# Reshaping a minibinder against a Saprospiraceae phosphoribosyltransferase domain

The target was a phosphoribosyltransferase domain-containing protein from Saprospiraceae, and the sequence used may represent just one domain of it. Its binding site combined a helical face, bearing both charged and hydrophobic side chains, with a neighbouring stretch of loop.

Target sequence: MSIIKVNDLNFKLIINSEQIQAKVREIALHLERKLFQNSDIITLVIMDGAFIFAADLFRCINIEMQPKFIKIKSYLGETQSTEILIDHINIEIFKNKTIIIIEDIIDSGNSMFELVTKLKAASVKEIYLVAMIIKSSQIRSEINVDLFGYNIGPEFIIGYGMDYQGCGRGLQGIYQKMI

Starting minibinder, 69 residues long: RELTAEEIVEALLKRPRFREAYEEALRAGQFKGLNPRQARHQVEFIAAPLAFEEGDPEIRALYEKLLRR

Folding the sequences together gives this model.
Amino acid sequence: MSIIKVNDLNFKLIINSEQIQAKVREIALHLERKLFQNSDIITLVIMDGAFIFAADLFRCINIEMQPKFIKIKSYLGETQSTEILIDHINIEIFKNKTIIIIEDIIDSGNSMFELVTKLKAASVKEIYLVAMIIKSSQIRSEINVDLFGYNIGPEFIIGYGMDYQGCGRGLQGIYQKMI
Amino acid sequence: RELTAEEIVEALLKRPRFREAYEEALRAGQFKGLNPRQARHQVEFIAAPLAFEEGDPEIRALYEKLLRR
């Protein structure tokens, strides 16, 4: 069992680099077959955490996708705000497009629910929500994740784009917080 | 007539390689908490590498039928 320390916490490896890369290839294969006839695909990469997953996926997948890198901000600094601002996006450009949303992890799904709602109001053709990780015990039942790599327990994780206090995003594997 | 999604899944489970992968995913909790649509997508996802990387023609035919549903 590989254990590392990041700031004040210890983490154990739960998903290694080889497992992650095999899963990315499986995700790419499935998306190719599901979408191979689509011609108007916009891919929304949710920054910062999804950047590594998205890069690996784009290098594996054999369909054309136009990436857009977006941040979802709460203008009051917390998810308890009444509105989540979608940074740098005129959402009207998505009309009649197939949208693939790429996330590193979906645990509660609050920001994803708001994003999906705004996209539907903009009359998109179709939305596919893709995440490397979901936490089914914490995810709101209203969120429909169309494809995911791993369904894990509620424990805090880092690595492969996911951070703790700004650290750990570059870890080759996915690590779980130890007690 | 066209097979229902349920009939296609039943046929996939008769393939030993798919059944083994499916049962492993169940034991690993990959279906936990999923609604029926998400569960169907997981079945499709499990079938894809068996259809194309391992090249099982019966799994491939079933997988492609399932995607069109």

Every structure and every effect on binding described here came from computation, not from experiment. Each mutant was made from the best design so far, called the baseline, and compared with it.

## Helices 3 and 4 of the binder

The first substitution, Gln42→Met, changed a helix 3 residue that rested against the target's Phe148. The mutant was predicted to bind far worse and was dropped. It could not be placed reliably on the target, leaving no new contacts to inspect. Methionine is similar to glutamine in length, so the loss of polarity may have mattered.

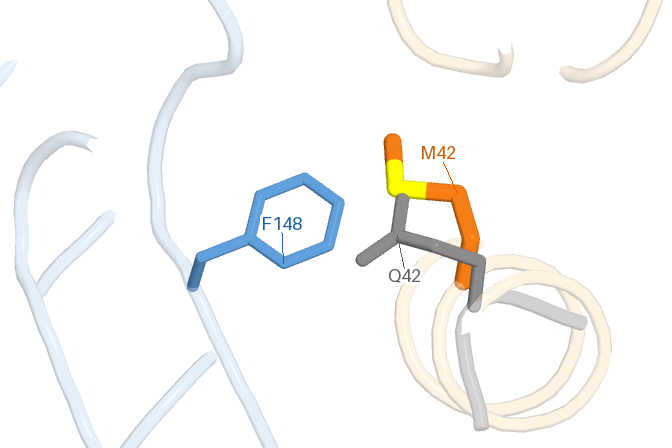
Gln42→Met beside target Phe148, with the old side chain in gray, the new one in orange and the target residue in blue. Dashes in these pictures mark polar contacts in a single prediction; the text goes by what most predictions agree on, which may be fewer bonds.

In helix 4, Glu64→Gln altered a residue that formed a salt bridge with target Arg33. This was predicted to diminish binding sharply, and glutamate stayed. No dependable model of the complex emerged. Because glutamine keeps roughly the same shape, the negative charge was probably what counted.

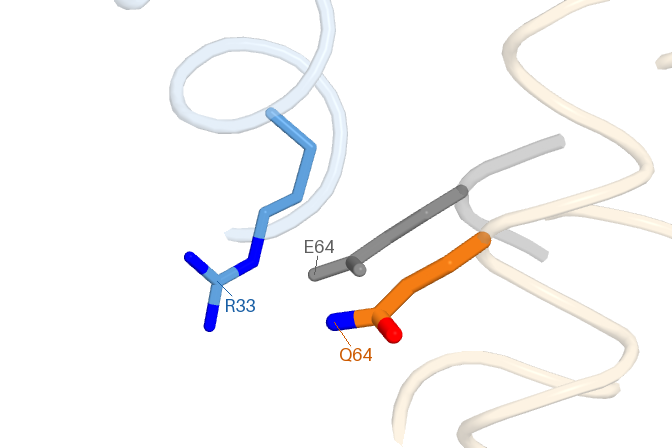
Glu64→Gln beside target Arg33.

Pro49→Tyr replaced a helix 3 proline that lay against target Glu26. The mutant was predicted to bind much worse and was set aside. Tyrosine still touched Glu26, but contacts shifted elsewhere: binder Glu44 traded its salt bridge with target Lys34 for a hydrogen bond to target His30, and binder Phe45 left target Lys23. Proline may have set a local helix shape that positioned its neighbours.

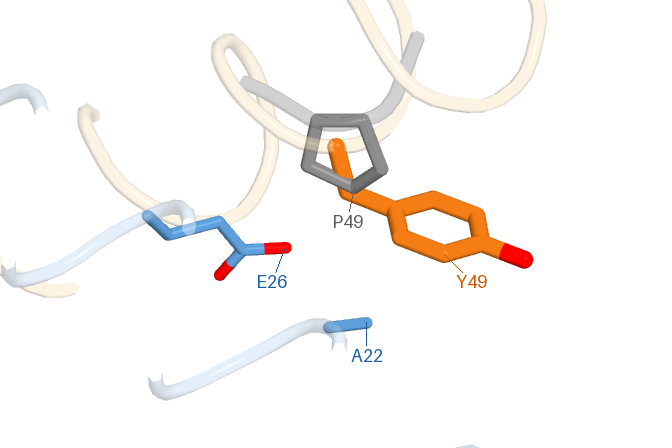
Pro49→Tyr with target Ala22 and Glu26, the old binder superimposed on the new pose.

His41→Asn changed a helix 3 residue that leaned on target Asp146 and hydrogen-bonded to its backbone. The substitution was predicted to boost binding greatly, and this mutant became the baseline. Asparagine only grazed target Asn144, Val145 and Asp146, so the contacts did not explain the gain. Perhaps a smaller polar side chain fitted more easily beside the target loop.

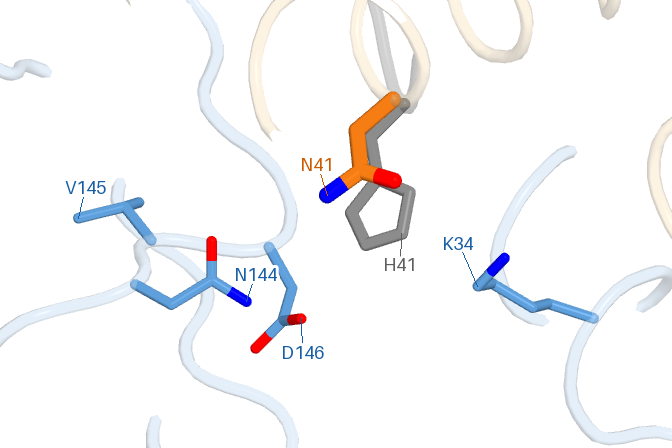
His41→Asn with target Lys34, Asn144, Val145 and Asp146.

Phe45→Tyr added a hydroxyl to a helix 3 ring nestled among target Lys23, Glu26, Ile27, His30 and Leu147. Predicted binding was far worse, so phenylalanine remained. The mutant had no convincing bound arrangement. A plausible reason is that this pocket offered the hydroxyl neither room nor a hydrogen-bonding partner.

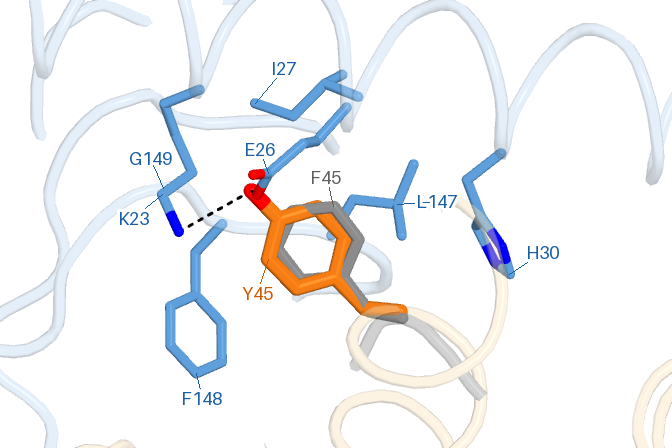
Phe45→Tyr among target Lys23, Glu26, Ile27, His30, Leu147, Phe148 and Gly149.

Tyr63→Asp replaced a helix 4 residue that hydrogen-bonded to target His30 and pressed against both that histidine and target Arg33. The change was predicted to diminish binding severely and was not kept. Aspartate formed a salt bridge with Arg33, but the His30 contacts vanished, and binder Ala48 and Pro49 lost packing against the target helix. A new charge pair apparently could not replace the ring's broad contact.

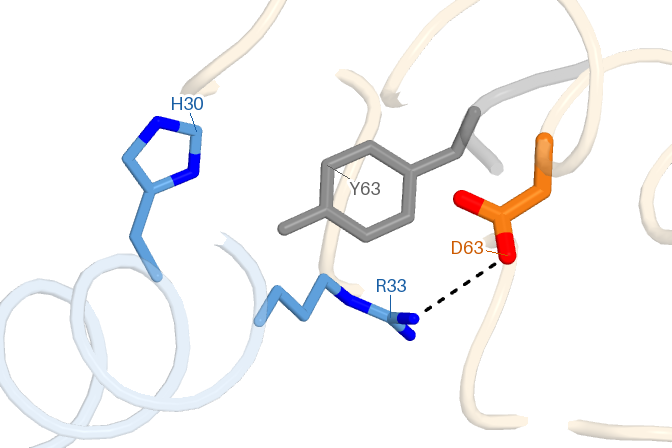
Tyr63→Asp beside target His30 and Arg33.

Phe52→Tyr modified a helix 3 ring that lay across target Leu29 and Arg33. This mutant was predicted to bind better and became the baseline, now carrying His41→Asn/Phe52→Tyr. Tyrosine kept both contacts, and binder Asn41 gained a hydrogen bond to the backbone of target Asp146. The hydroxyl may have suited the partly polar surroundings, although it made no evident bond to the target.

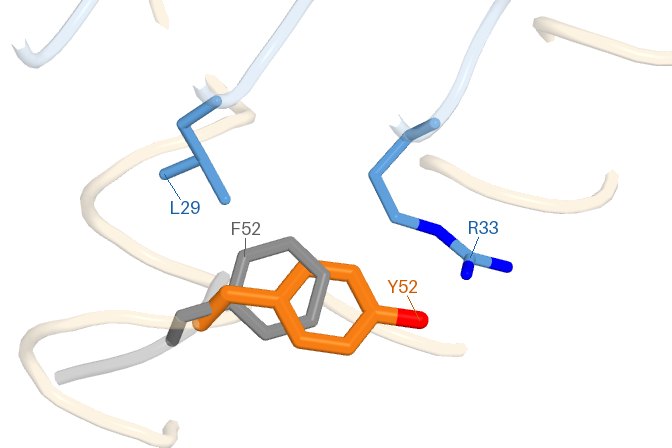
Phe52→Tyr beside target Leu29 and Arg33.

## The binder loop and the length of helix 3

Lys32→Asp reversed a charge in the binder loop, at a residue whose backbone hydrogen-bonded to target Ser136 and Asn151. Predicted binding was essentially unchanged, and the baseline kept lysine. Aspartate made the same bonds, probably because main-chain contacts depend little on side-chain charge.

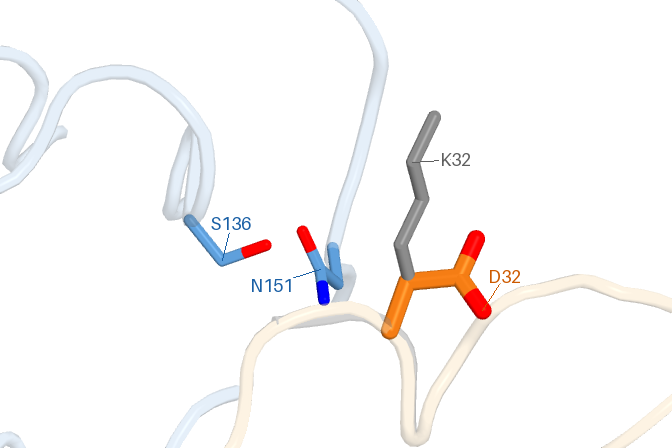
Lys32→Asp with target Ser136 and Asn151.

Gln38→Glu introduced a charge where helix 3 brushed target Ile143, Asn144 and Val145. The mutant was predicted to bind about as well as the baseline and was not adopted. Glutamate settled against Asn144 and hydrogen-bonded to the Val145 backbone. The cost of drawing a charged group out of water may have offset those contacts.

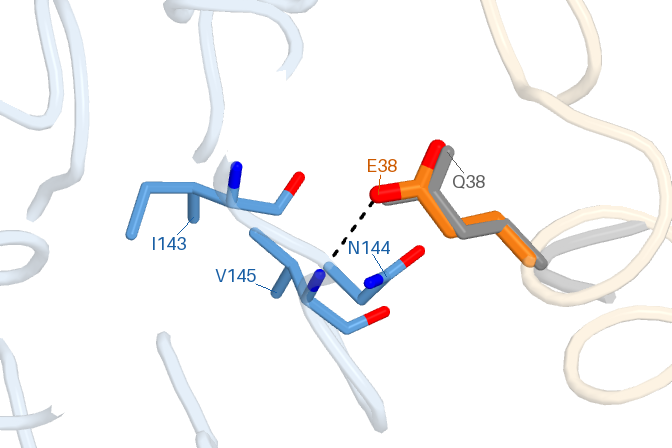
Gln38→Glu with target Ile143, Asn144 and Val145.

Pro49→Ser revisited the proline next to target Glu26, this time with a small residue. It was predicted to diminish binding greatly, and proline stayed. Serine preserved the Glu26 contact, so the contacts offered no explanation. With both a large and a small replacement faring poorly, proline's constrained geometry seemed more important than its size.

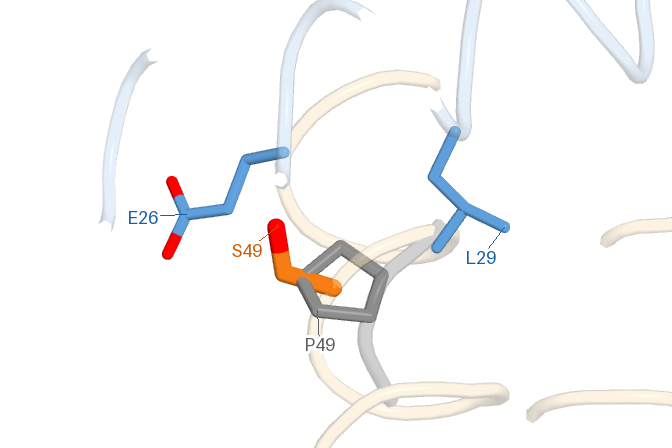
Pro49→Ser beside target Glu26 and Leu29.

Gln42→His placed a polar ring where glutamine met target Phe148. Binding was predicted to stay about the same, so glutamine was retained. Histidine also met Phe148, while binder Gln30 gained a backbone hydrogen bond to target Asn151 and binder Asn41 lost its bond to target Asp146. Set beside the methionine result, this suggested that binder position 42 needed a polar side chain.

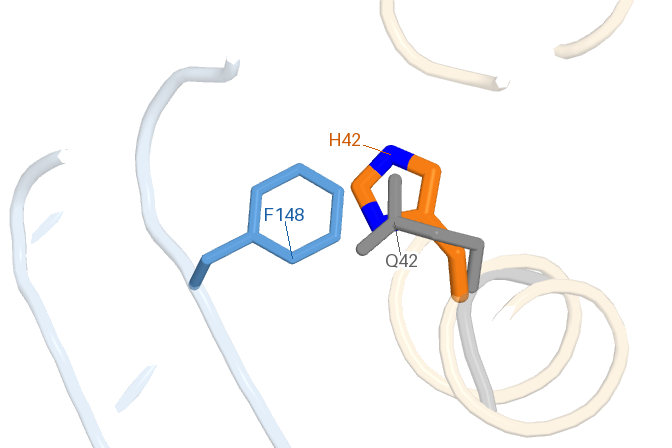
Gln42→His beside target Phe148.

Tyr52→Gln exchanged the ring spanning target Leu29 and Arg33 for a flexible amide. The mutant was predicted to bind far worse and was discarded. Glutamine reached only Leu29, binder Tyr63 and Leu67 each lost some packing, and binder Arg60 came close to the like-charged target Arg33. An aromatic ring here probably both covered Arg33 and helped seat helix 4.

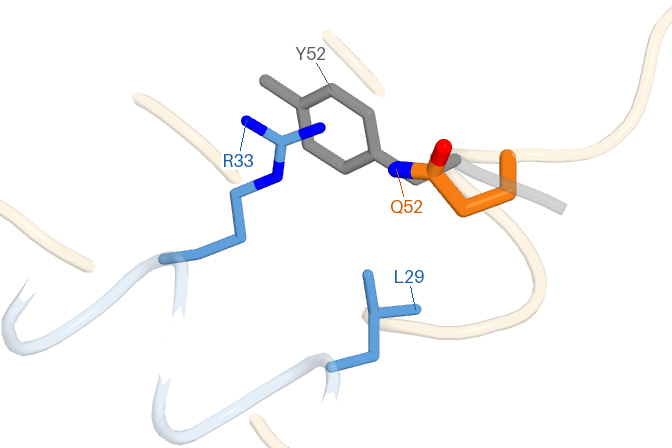
Tyr52→Gln beside target Leu29 and Arg33.

## Helix 2, the binder loop and the start of helix 3

Glu20→Ala trimmed a helix 2 residue that had no consistent contact with the target. Little change in binding was predicted, and the baseline stood. Alanine likewise stayed clear of the target. Binder Arg37 and Asn41 both lost their bonds to target Asp146, suggesting that those bonds contributed little.

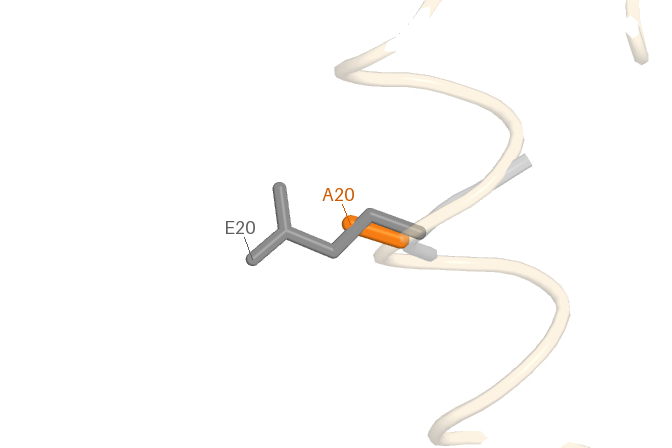
Glu20→Ala, with no target residue near enough to be drawn.

Arg37→Ala removed the helix 3 side chain that formed a salt bridge with target Asp146. This mutant was predicted to bind much like the baseline, which kept arginine. Alanine made no lasting target contact. The bridge therefore looked dispensable, as charge pairs often are when water competes for both partners.

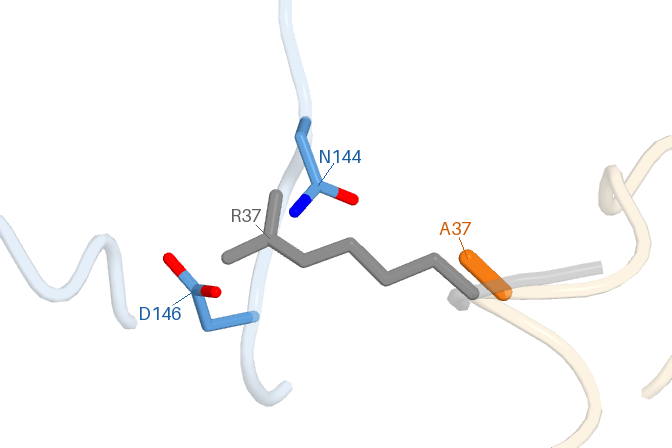
Arg37→Ala with target Asn144 and Asp146.

Ala28→Pro changed a helix 2 residue that only skimmed target Asn151. The substitution was predicted to diminish binding steeply and was rejected. Proline skimmed Asn151 too, but nearby binder Gln30 rearranged, exchanging its packing on Asn151 for a backbone bond and reaching target Phe148 and Gly149. Proline lacks the amide hydrogen used in helical bonding, so it may have distorted the approach to the binder loop.

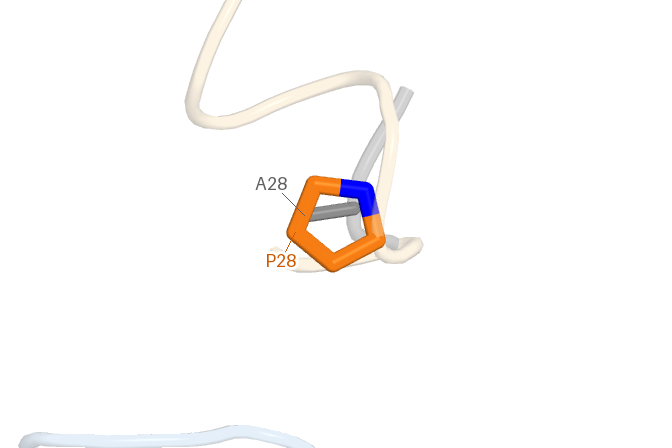
Ala28→Pro, with no target residue within drawing distance.

Asn35→Ile put a branched hydrophobic residue where the binder loop hydrogen-bonded to target Asn144. Much worse binding was predicted, and asparagine stayed. The mutant's placement on the target was uncertain. Isoleucine's side chain cannot form that bond, and its branching may also have strained the turn into helix 3.

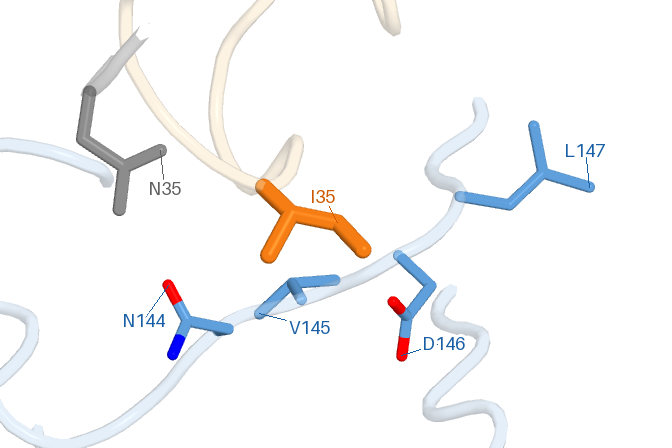
Asn35→Ile with target Asn144, Val145, Asp146 and Leu147, the mutant superimposed on the baseline's pose.

Gly33→Gln added a side chain at a binder loop position that lightly touched target Ser136. The mutant was predicted to bind far worse, leaving the baseline in place. No trustworthy bound structure was obtained. Glycine can adopt backbone angles that other residues resist, and the loop may have relied on that freedom.

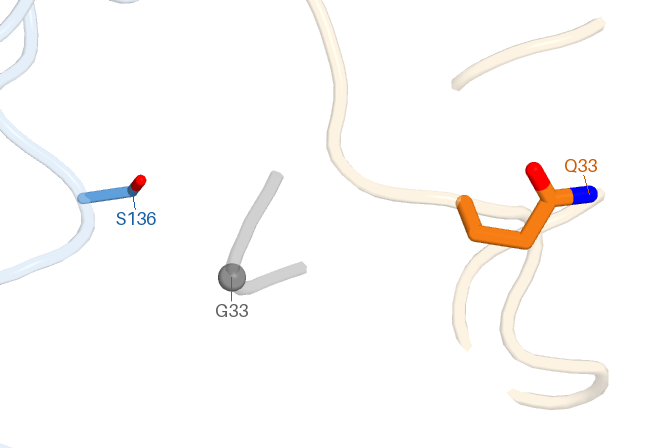
Gly33→Gln with target Ser136, the mutant superimposed on the baseline's pose.

## The interface as a whole

The best design carried His41→Asn/Phe52→Tyr. It was predicted to bind far better than the starting minibinder, and its interface was modelled with confidence.

Final sequence: RELTAEEIVEALLKRPRFREAYEEALRAGQFKGLNPRQARNQVEFIAAPLAYEEGDPEIRALYEKLLRR

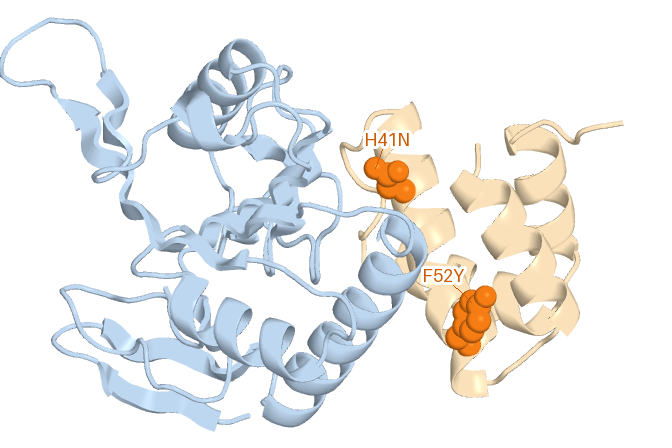
The final complex, with the target in pale blue, the binder in pale orange and the His41→Asn/Phe52→Tyr side chains as orange spheres.

Against the target helix, the predictions favored aromatic binder residues: phenylalanine at 45 in the pocket by target Ile27 and Leu147, tyrosine at 52 over target Leu29 and Arg33, and tyrosine at 63 against target His30 and Arg33. They also favored a negative charge at binder position 64 to pair with that arginine. Facing the target loop, polar side chains were preferred on the binder: asparagine at 35 and 41, and glutamine or histidine at 42.

Binder positions 20, 32, 37 and 38 each tolerated the one replacement tried, even when a bond was gained or lost. The changes to avoid in the binder, according to the predictions, were removing the rings at 52 or 63, adding a hydroxyl at 45, neutralizing 64, making 35 or 42 hydrophobic, and disturbing the likely backbone shape by replacing Gly33 or Pro49 or by putting proline at 28.